# Designing a nanobody against an AraC family regulator

A protein surface that mixes charged, polar and greasy side chains poses a chemical dilemma. Covering its hydrophobic parts is favorable, but it also strips water from the polar groups beside them, which then need new partners. That was the problem for a nanobody aimed at an AraC family transcriptional regulator from Pseudomonas sp. v388.

The target sequence, possibly a single domain of the protein, was: MMNSITRPLSISQVAQGCSLSRSHFSRAFKKNTGYSPQDWFLHAKIERSKQLLESGMPITQVSLECGFADQSHFTRTFTRKTGQSPMAWRRAQIRD

The nanobody started as: DVQLVESGGGLVQAGGSLRLSCAASGFTSKYDWMYWGRQAPGKGREWVSGISSSGRRKAYASSVKGRFTISRDNAKNTLYLQMNNLKPEDTALYYCVKEVYYDDPATGEPMAKGYWGQGTQVTVSS

Backbone model:
């Protein structure tokens, strides 16, 4: 438990918490976990996007599959979090 | 000028097979993945399968994995999709796709844009 790296189906768990107001949910989540739900969810989205990029899914589809509103937001966020654009990441991880 | 022309669609009974082709011209995709998408009536576009420039890496949507096989012949600039054990839910317009990468002129961000062929209709009867 202390070092549990449970791969979450946590996108669905975060969505299940939406019965509360967003402010109340955020405060409770952060109090219990140390992270805002938005930060946690964003990290999960980026990790999933890495796996999909490595599998060869089109960048336009990866952004949609991971729930980003548009490709521009996906690209900025991915680059900020990883240091590379989604295309550069895929090229660096996949030697072809 | 990129051109993508799909062929090989048709009407087939459930359990049957078809092989789709996509002839590409006008741009050499040295480092680019190519892929197949499909669009069923009343639905959005769905990614089906992708293949790396060398053909060594292949990927499939979970709905088609084990039934569809993507391949390419780089000497002919042609992409293929072998579809086996077809199901009625595979009924769709199938199109090949090339992603082109560019920097957004307004923000400088690296972006992707897909170019789509006309498509070839696949209809699977029960």
């Amino acid at each position: 438990m202390m070092n549990s790296i449970t791969r979450p189906l946590s996108i669905s768990q975060v969505a299940q918490g939406c019965s509360l107001s967003r402010s109340h949910f955020s405060r409770a989540f952060k109090k219990n976990t140390g992270y805002s739900p938005q930060d946690w969810f964003l990290h999960a989205k980026i990790e999933r996007s890495k796996q999909l990029l490595e599998s060869g899914m089109p960048i336009t589809q990866v952004s949609l599959e991971c729930g980003f509103a548009d490709q521009s937001h996906f690209t900025r966020t991915f680059t900020r979090k990883t240091g590379q654009s989604p295309m550069a990441w895929r090229r660096a991880q996949i030697r072809d | 000028d990129v051109q993508l022309v799909e062929s090989g669609g048709g009407l087939v009974q459930a359990g049957g097979s078809l092989r789709l082709s996509c002839a590409a011209s006008g741009f050499t995709s040295k480092y680019d993945w190519m892929y197949w998408g499909r669009q069923a009536p009343g639905k959005g576009r769905e990614w089906v399968s992708g293949i790396s420039s060398s053909g060594r890496r292949k990927a499939y949507a979970s709905s088609v994995k084990g039934r569809f096989t993507i391949s390419r012949d780089n000497a002919k600039n042609t992409l293929y999709l072998q579809m086996n054990n077809l199901k009625p839910e595979d009924t769709a317009l199938y199109y090949c796709v090339k992603e082109v990468y560019y920097d957004d002129p307004a923000t400088g961000e690296p972006m992707a844009k897909g170019y789509w062929g006309q498509g070839t209709q696949v209809t699977v009867s029960s």

All structures and outcomes here were computed rather than measured, so every effect on binding should be read as a prediction. Residues are numbered sequentially along each chain, without an antibody numbering scheme. Each candidate was compared with the parent sequence, meaning the best design up to that point. The starting nanobody had no reliably modeled position on the target.

1. The first candidate combined Y35R in CDR1 with A112F in CDR3, and it ranked worse than the parent sequence. One mutation replaced an aromatic ring with a positive charge, and the other put a ring where a methyl group had been. Neither design could be placed on the target with confidence, so no contact explained the decline.

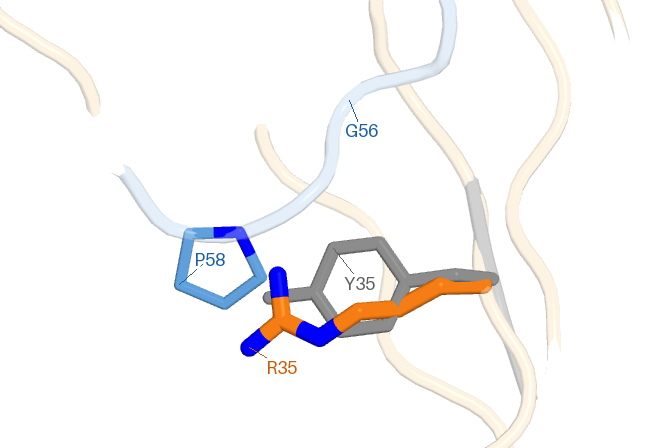
Y35R is shown near target Gly56 and Pro58 with the old binder laid onto the new pose, the old side chain in gray, the new one in orange and target residues in blue. Each close-up shows one of several predicted models, with close polar atoms joined by dashes; the text goes by what most predictions agree on, which may be fewer bonds.

2. With Y35D alone, computed binding went down. Again there was no trustworthy pose to inspect, but this time the loss belonged to a single mutation. A short, negatively charged side chain was a poorer choice than tyrosine at binder position 35.

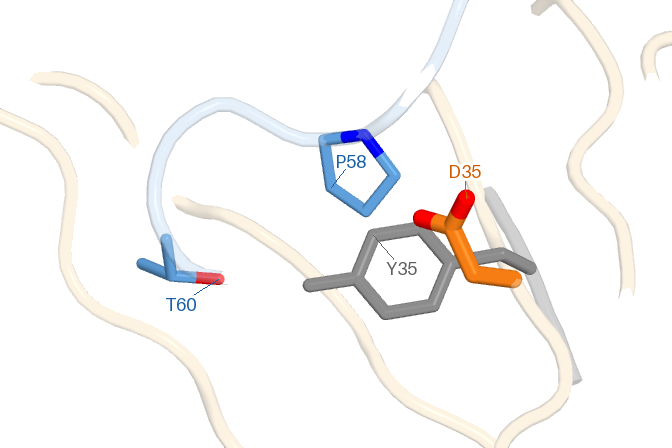
Y35D is shown with target Pro58 and Thr60.

3. Pairing E99M with P110Q in CDR3 gave a candidate that was inferior by the score. The loop gave up both a negative charge and the backbone restraint of a proline. Its placement was uncertain before and after, and the two effects could not be separated.

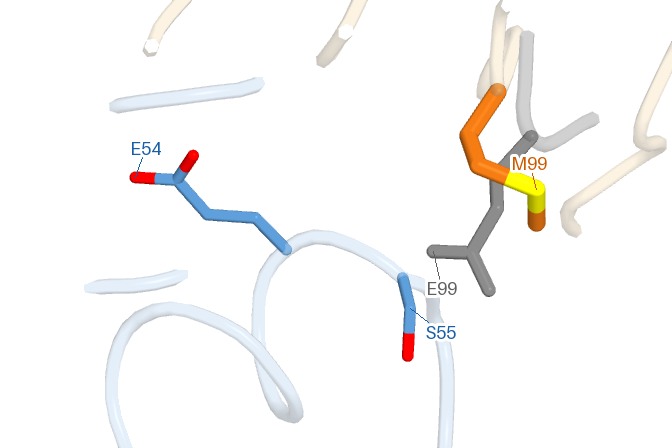
E99M appears beside target Glu54 and Ser55, with the old binder laid onto the new pose.

4. The mutation A112G was predicted to weaken binding. Glycine lacks alanine's methyl group and frees the backbone, which can make a loop more costly to order. Without a dependable model of either complex, that remained only a possible explanation.

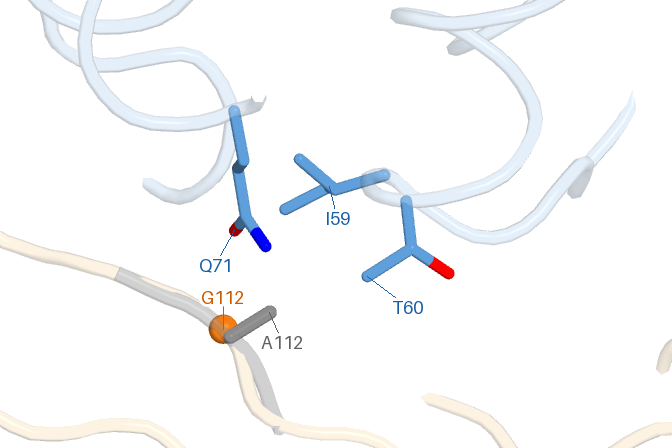
A112G is shown with target Ile59, Thr60 and Gln71.

5. A candidate carrying only E99Q ranked worse. Glutamine is about the size of glutamate but neutral, so the result suggested that the charge at binder position 99 was useful. The poses were still too uncertain to identify a partner for it.

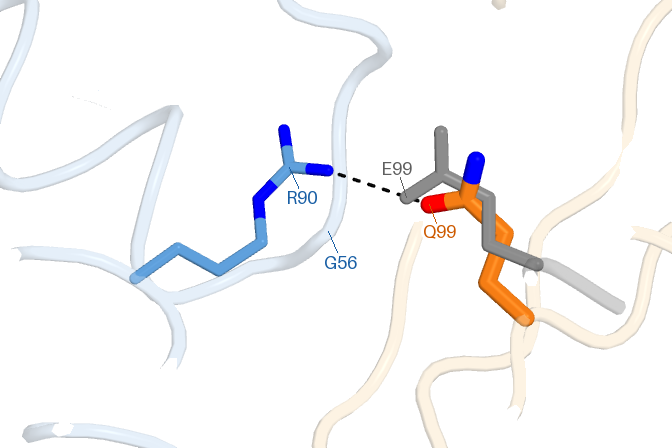
E99Q appears near target Gly56 and Arg90, with the old binder laid onto the new pose.

6. With R57H in CDR2, computed binding went up. Where the arginine version had no settled position, the nanobody now had a credible one. Its His57 lay against Ile94, Arg95 and Asp96 at the end of the target chain and formed a hydrogen bond to the backbone of Arg95. A compact, mostly neutral ring may have suited this arginine-bearing stretch better than another long cation. R57H was carried forward.

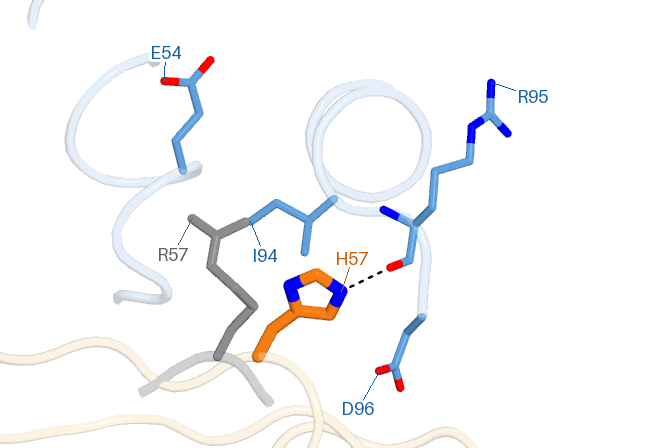
R57H is shown with target Glu54, Ile94, Arg95 and Asp96.

7. Together, S54T and E99P ranked far worse than the new parent sequence. The binder's Ser54 had hydrogen-bonded to target Asp96 through both backbone and side chain, while its Glu99 had rested against target Pro58 and Ile59 and bonded to the backbone of Ile59 and Thr60. The candidate no longer had a reliable pose. Proline could not have supplied the glutamate's hydrogen bonds, making it a plausible cause, although the added methyl of threonine may also have interfered.

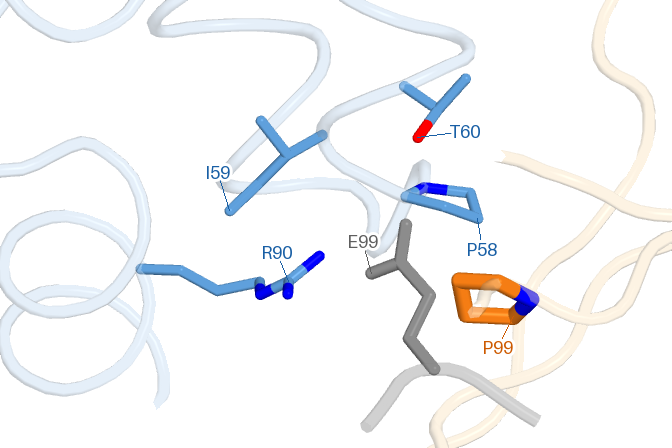
E99P is shown with target Pro58, Ile59, Thr60 and Arg90.

8. Computed binding fell steeply with Y35K. In the parent sequence, Tyr35 had leaned on target Pro58 and hydrogen-bonded to target Arg90, but with lysine the nanobody's placement became uncertain. Losing the ring and bringing a positive charge toward Arg90 could both have hurt. Since aspartate had also fared poorly here, charge alone seemed an incomplete explanation.

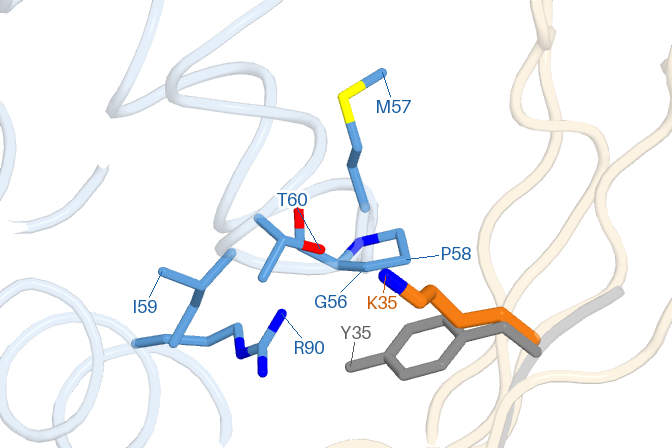
Y35K is laid onto the earlier design's pose, near target Gly56, Met57, Pro58 and Arg90.

9. The S53F candidate ranked about the same, and the parent sequence was retained. Binder Ser53 had engaged target Asp96 through its hydroxyl and its backbone, whereas phenylalanine kept only the backbone hydrogen bond. The hydroxyl therefore appeared dispensable, and there seemed to be room for a much larger side chain.

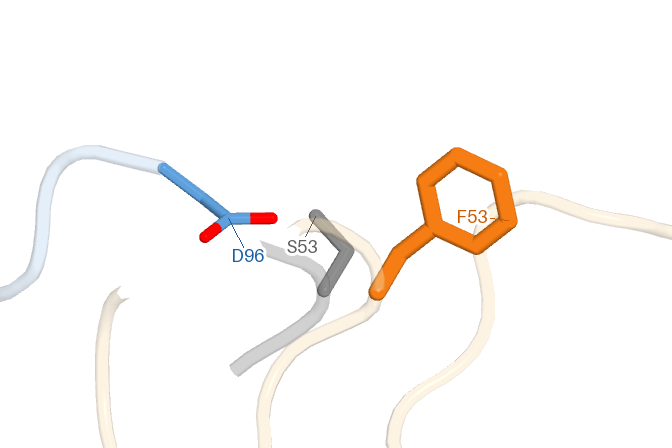
S53F is shown beside target Asp96.

10. H57W left computed binding essentially unchanged and was not adopted. The tryptophan kept histidine's contact with target Ile94 but exchanged Arg95 and Asp96 for Ser55 and Gly56. Elsewhere, binder Trp33 lost its contact with target Gly56, and binder Ser54 lost its backbone bond to Asp96. The larger ring apparently gained about as much as it displaced.

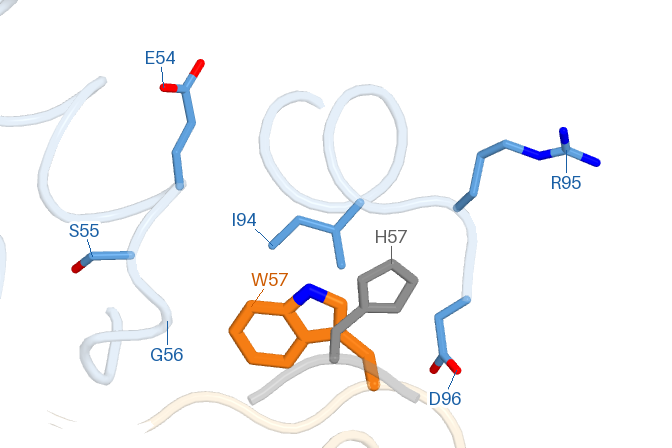
H57W is shown with target Ser55, Gly56, Ile94, Arg95 and Asp96.

11. A candidate with Y101R and P110A was level with the parent sequence by the score. Binder Tyr101 had contacted target Ile59 and Met87 and hydrogen-bonded to Arg90. Arginine kept only the Met87 contact and sat near the like charge of target Arg91, while alanine merely grazed target Ser85, where proline had rested. These contacts did not explain why the ranking held. Neither mutation was kept.

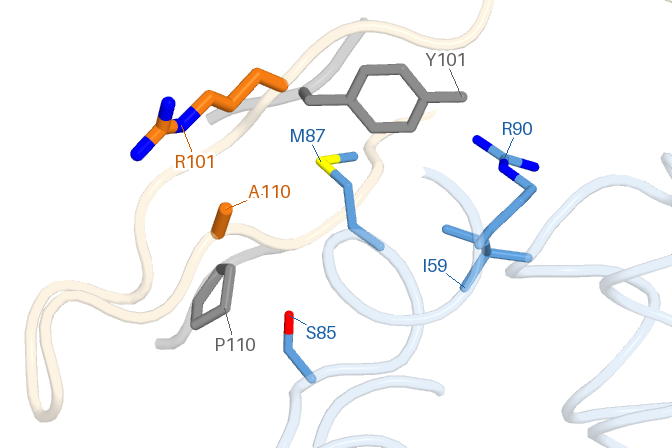
Y101R and P110A are shown with target Ile59, Ser85, Met87 and Arg90.

12. The combination of K30R and E109T was predicted to strengthen binding. Binder position 30 made no lasting target contact with either side chain. At position 109, a salt bridge to target Arg76 gave way to packing against Thr75. Binder Pro110 also gained a backbone hydrogen bond to Thr75, and binder Ala59 reached target Gly56. A better seating of CDR3 may have outweighed the lost salt bridge, though neither mutation was tested alone. Both entered the parent sequence.

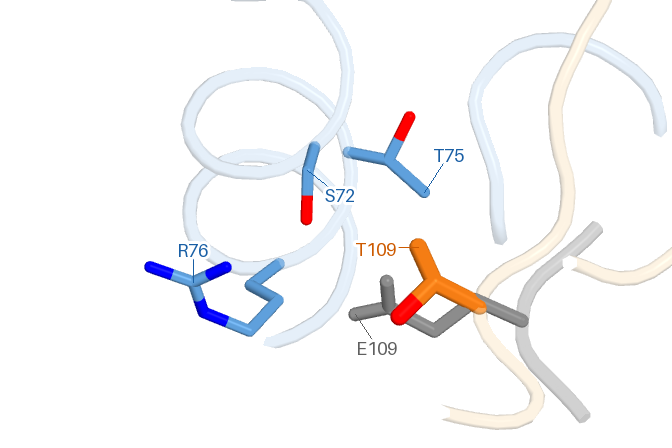
E109T is shown with target Ser72, Thr75 and Arg76.

13. With P110V and G114D, computed binding rose sharply. Binder Pro110 had contacted target Thr75 and Ser85, whereas valine settled against the hydrophobic Met87. Binder Gly114 had hardly reached target Thr60, and aspartate now hydrogen-bonded to it. The binder's Tyr35 and Thr107 gained contacts with target Met57 and Arg76, respectively, and its Thr109 bonded to Thr79, although its Glu99 let go of Pro58 and the Thr60 backbone. The gain may have come from this broad readjustment as well as from the new side chains. Both mutations were carried forward.

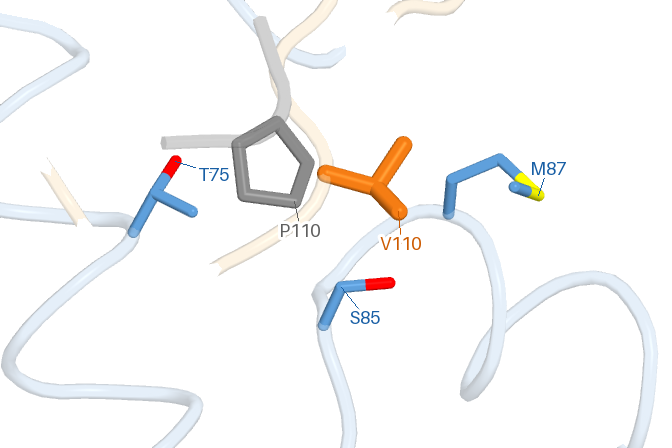
P110V is shown with target Thr75, Ser85 and Met87.

14. W33I with S53L was far inferior by the score. Binder Trp33 had spanned target Gly56, Arg90 and Ile94, and the backbone of binder Ser53 had bonded to Asp96. After the change, no pose could be trusted. Because position 53 had tolerated phenylalanine in an earlier parent sequence, loss of the broad tryptophan ring was the likelier cause, but this pair did not isolate it.

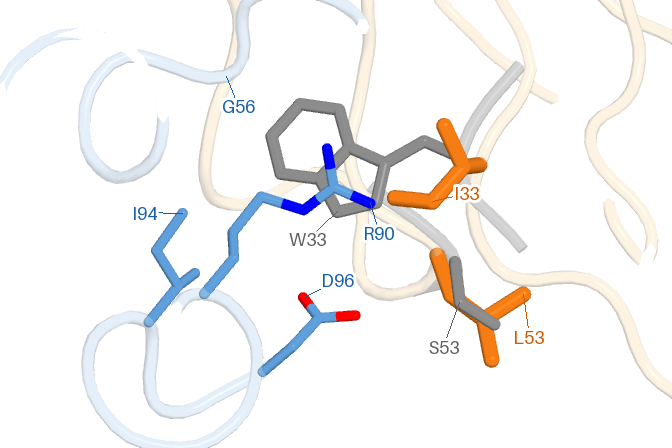
W33I and S53L are laid onto the earlier design's pose, near target Gly56, Arg90, Ile94 and Asp96.

15. The candidate bearing Y35S and Y101F ranked worse. Binder Tyr35 had covered target Met57 and Pro58 and bonded to Arg90 and the Gly56 backbone, while serine only brushed Gly56 and Pro58. Binder Phe101 kept target Met87 and added Ile59, but had no hydroxyl for Arg90. Among other shifts, the binder's framework residue Trp47 lost target Pro58 and Gln61. New contacts, such as binder Glu99 against Pro58, apparently did not make up for the lost packing and hydrogen bonds.

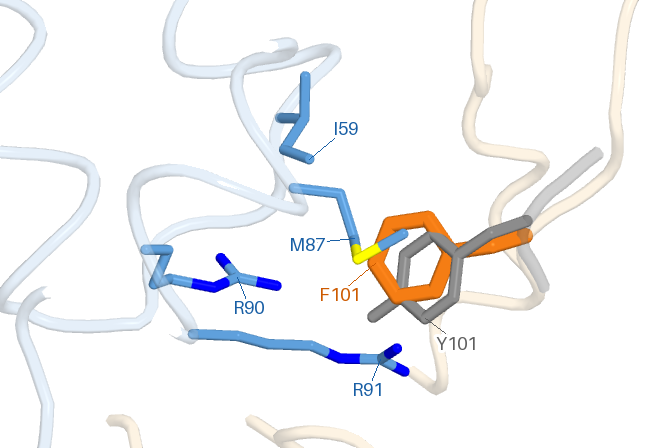
Y101F is shown with target Ile59, Met87, Arg90 and Arg91.

16. Y31S in CDR1 proved superior by the score. The tyrosine had only skimmed target Arg91, and serine made no persistent target contact at all. Next door, however, binder Asp32 gained a salt bridge with Arg91. Removing a bulky, little-used ring may have let those opposite charges meet. The mutation joined the parent sequence.

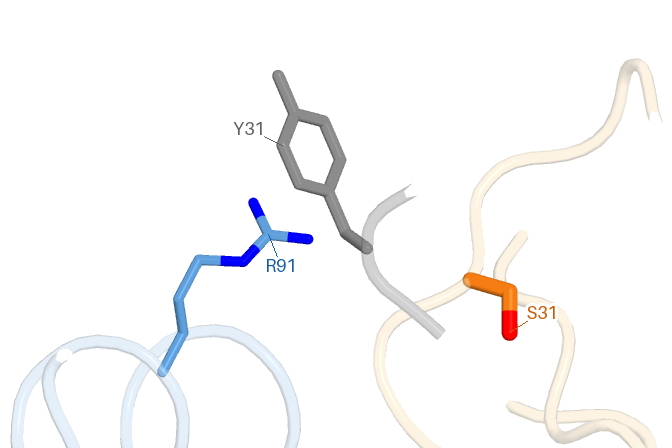
Y31S is shown beside target Arg91.

17. On its own, W33R was predicted to weaken binding greatly. The tryptophan's packing against target Gly56, Arg90 and Ile94 was replaced by a positive charge close to Arg90. Binder Asp32 lost its salt bridge, and binder Tyr35 lost its hold on Met57 and the Gly56 backbone, although binder Trp47 picked up Gly56. Lost packing, compounded by repulsion, probably unsettled the surrounding part of CDR1.

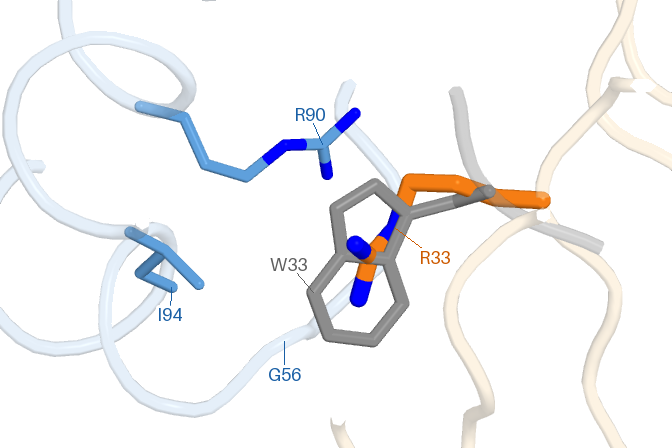
W33R is shown with target Gly56, Arg90 and Ile94.

18. Combining S54D with V110T sent computed binding far down and left the pose unresolved. Binder Ser54 had hydrogen-bonded to target Asp96, so aspartate there would have faced another acid. Binder Val110 had lain against target Met87, and threonine would have brought a hydroxyl to that greasy contact. Either mismatch, or both, could have been responsible.

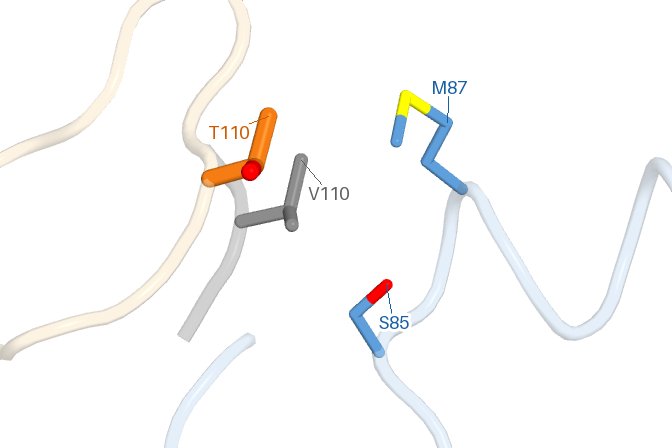
V110T is shown with target Ser85 and Met87.

19. The CDR2 pair S52E and S53G ranked far worse. Both serines had hydrogen-bonded to target Asp96, Ser53 through its backbone, and neither replacement stayed in contact with the target. Binder Ser54 also lost its bonds to Asp96, and binder Asp32 lost its salt bridge with Arg91. Glutamate may have repelled Asp96 while glycine loosened the loop, but their shares could not be separated.

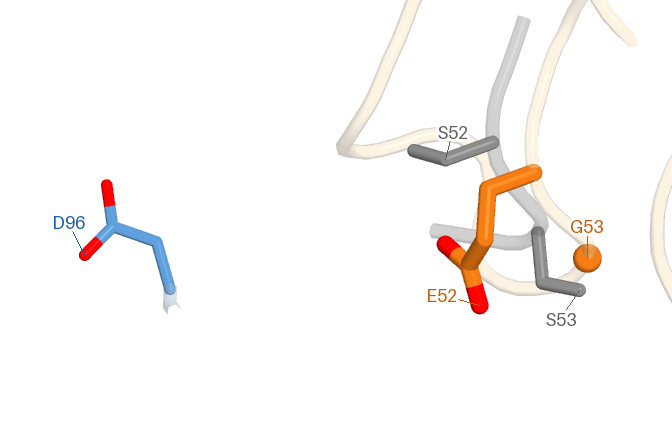
S52E and S53G are shown beside target Asp96.

The best design overall was candidate 16, which carried K30R, Y31S, R57H, E109T, P110V and G114D. It ranked far better than the starting nanobody, and its interface was predicted with confidence.

Its sequence was: DVQLVESGGGLVQAGGSLRLSCAASGFTSRSDWMYWGRQAPGKGREWVSGISSSGRHKAYASSVKGRFTISRDNAKNTLYLQMNNLKPEDTALYYCVKEVYYDDPATGTVMAKDYWGQGTQVTVSS

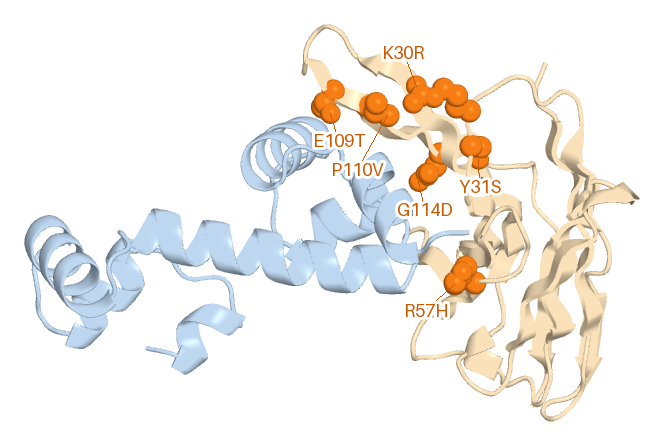
The whole final complex is shown with the target in pale blue, the binder in pale orange and the side chains that differ from the start as orange spheres.

What, then, did this target want from a binder? Around target Gly56, Met57, Pro58 and Arg90, the predictions favored aromatic side chains: a broad Trp33, a Tyr35 that could both pack and hydrogen-bond, and support from the framework's Trp47. They also favored acids facing the nearby arginines, with binder Glu99 paired to Arg90 and binder Asp32 to Arg91, the latter apparently helped by a small residue at position 31. Binder Tyr101 bonded to Arg90 too, though it seemed more replaceable.

At the end of the target chain, the models favored small, neutral hydrogen-bond donors at binder positions 52 and 54 to hold Asp96, with position 53 contributing through its backbone. At binder position 57, a ring against target Ile94 was preferred to arginine. In CDR3, the favored arrangement put Thr109 against target Thr75 and Thr79, a hydrophobic Val110 on Met87, and Asp114 within hydrogen-bonding reach of Thr60, although each arrived alongside another mutation. Binder Ala112, which finally lay against target Ile59, was preferred to glycine.

The predictions argued against giving up the rings at binder positions 33 and 35, especially for positive charges near target Arg90, and against neutralizing binder Glu99. Less directly, because the evidence came from paired mutations, they discouraged placing acids beside target Asp96.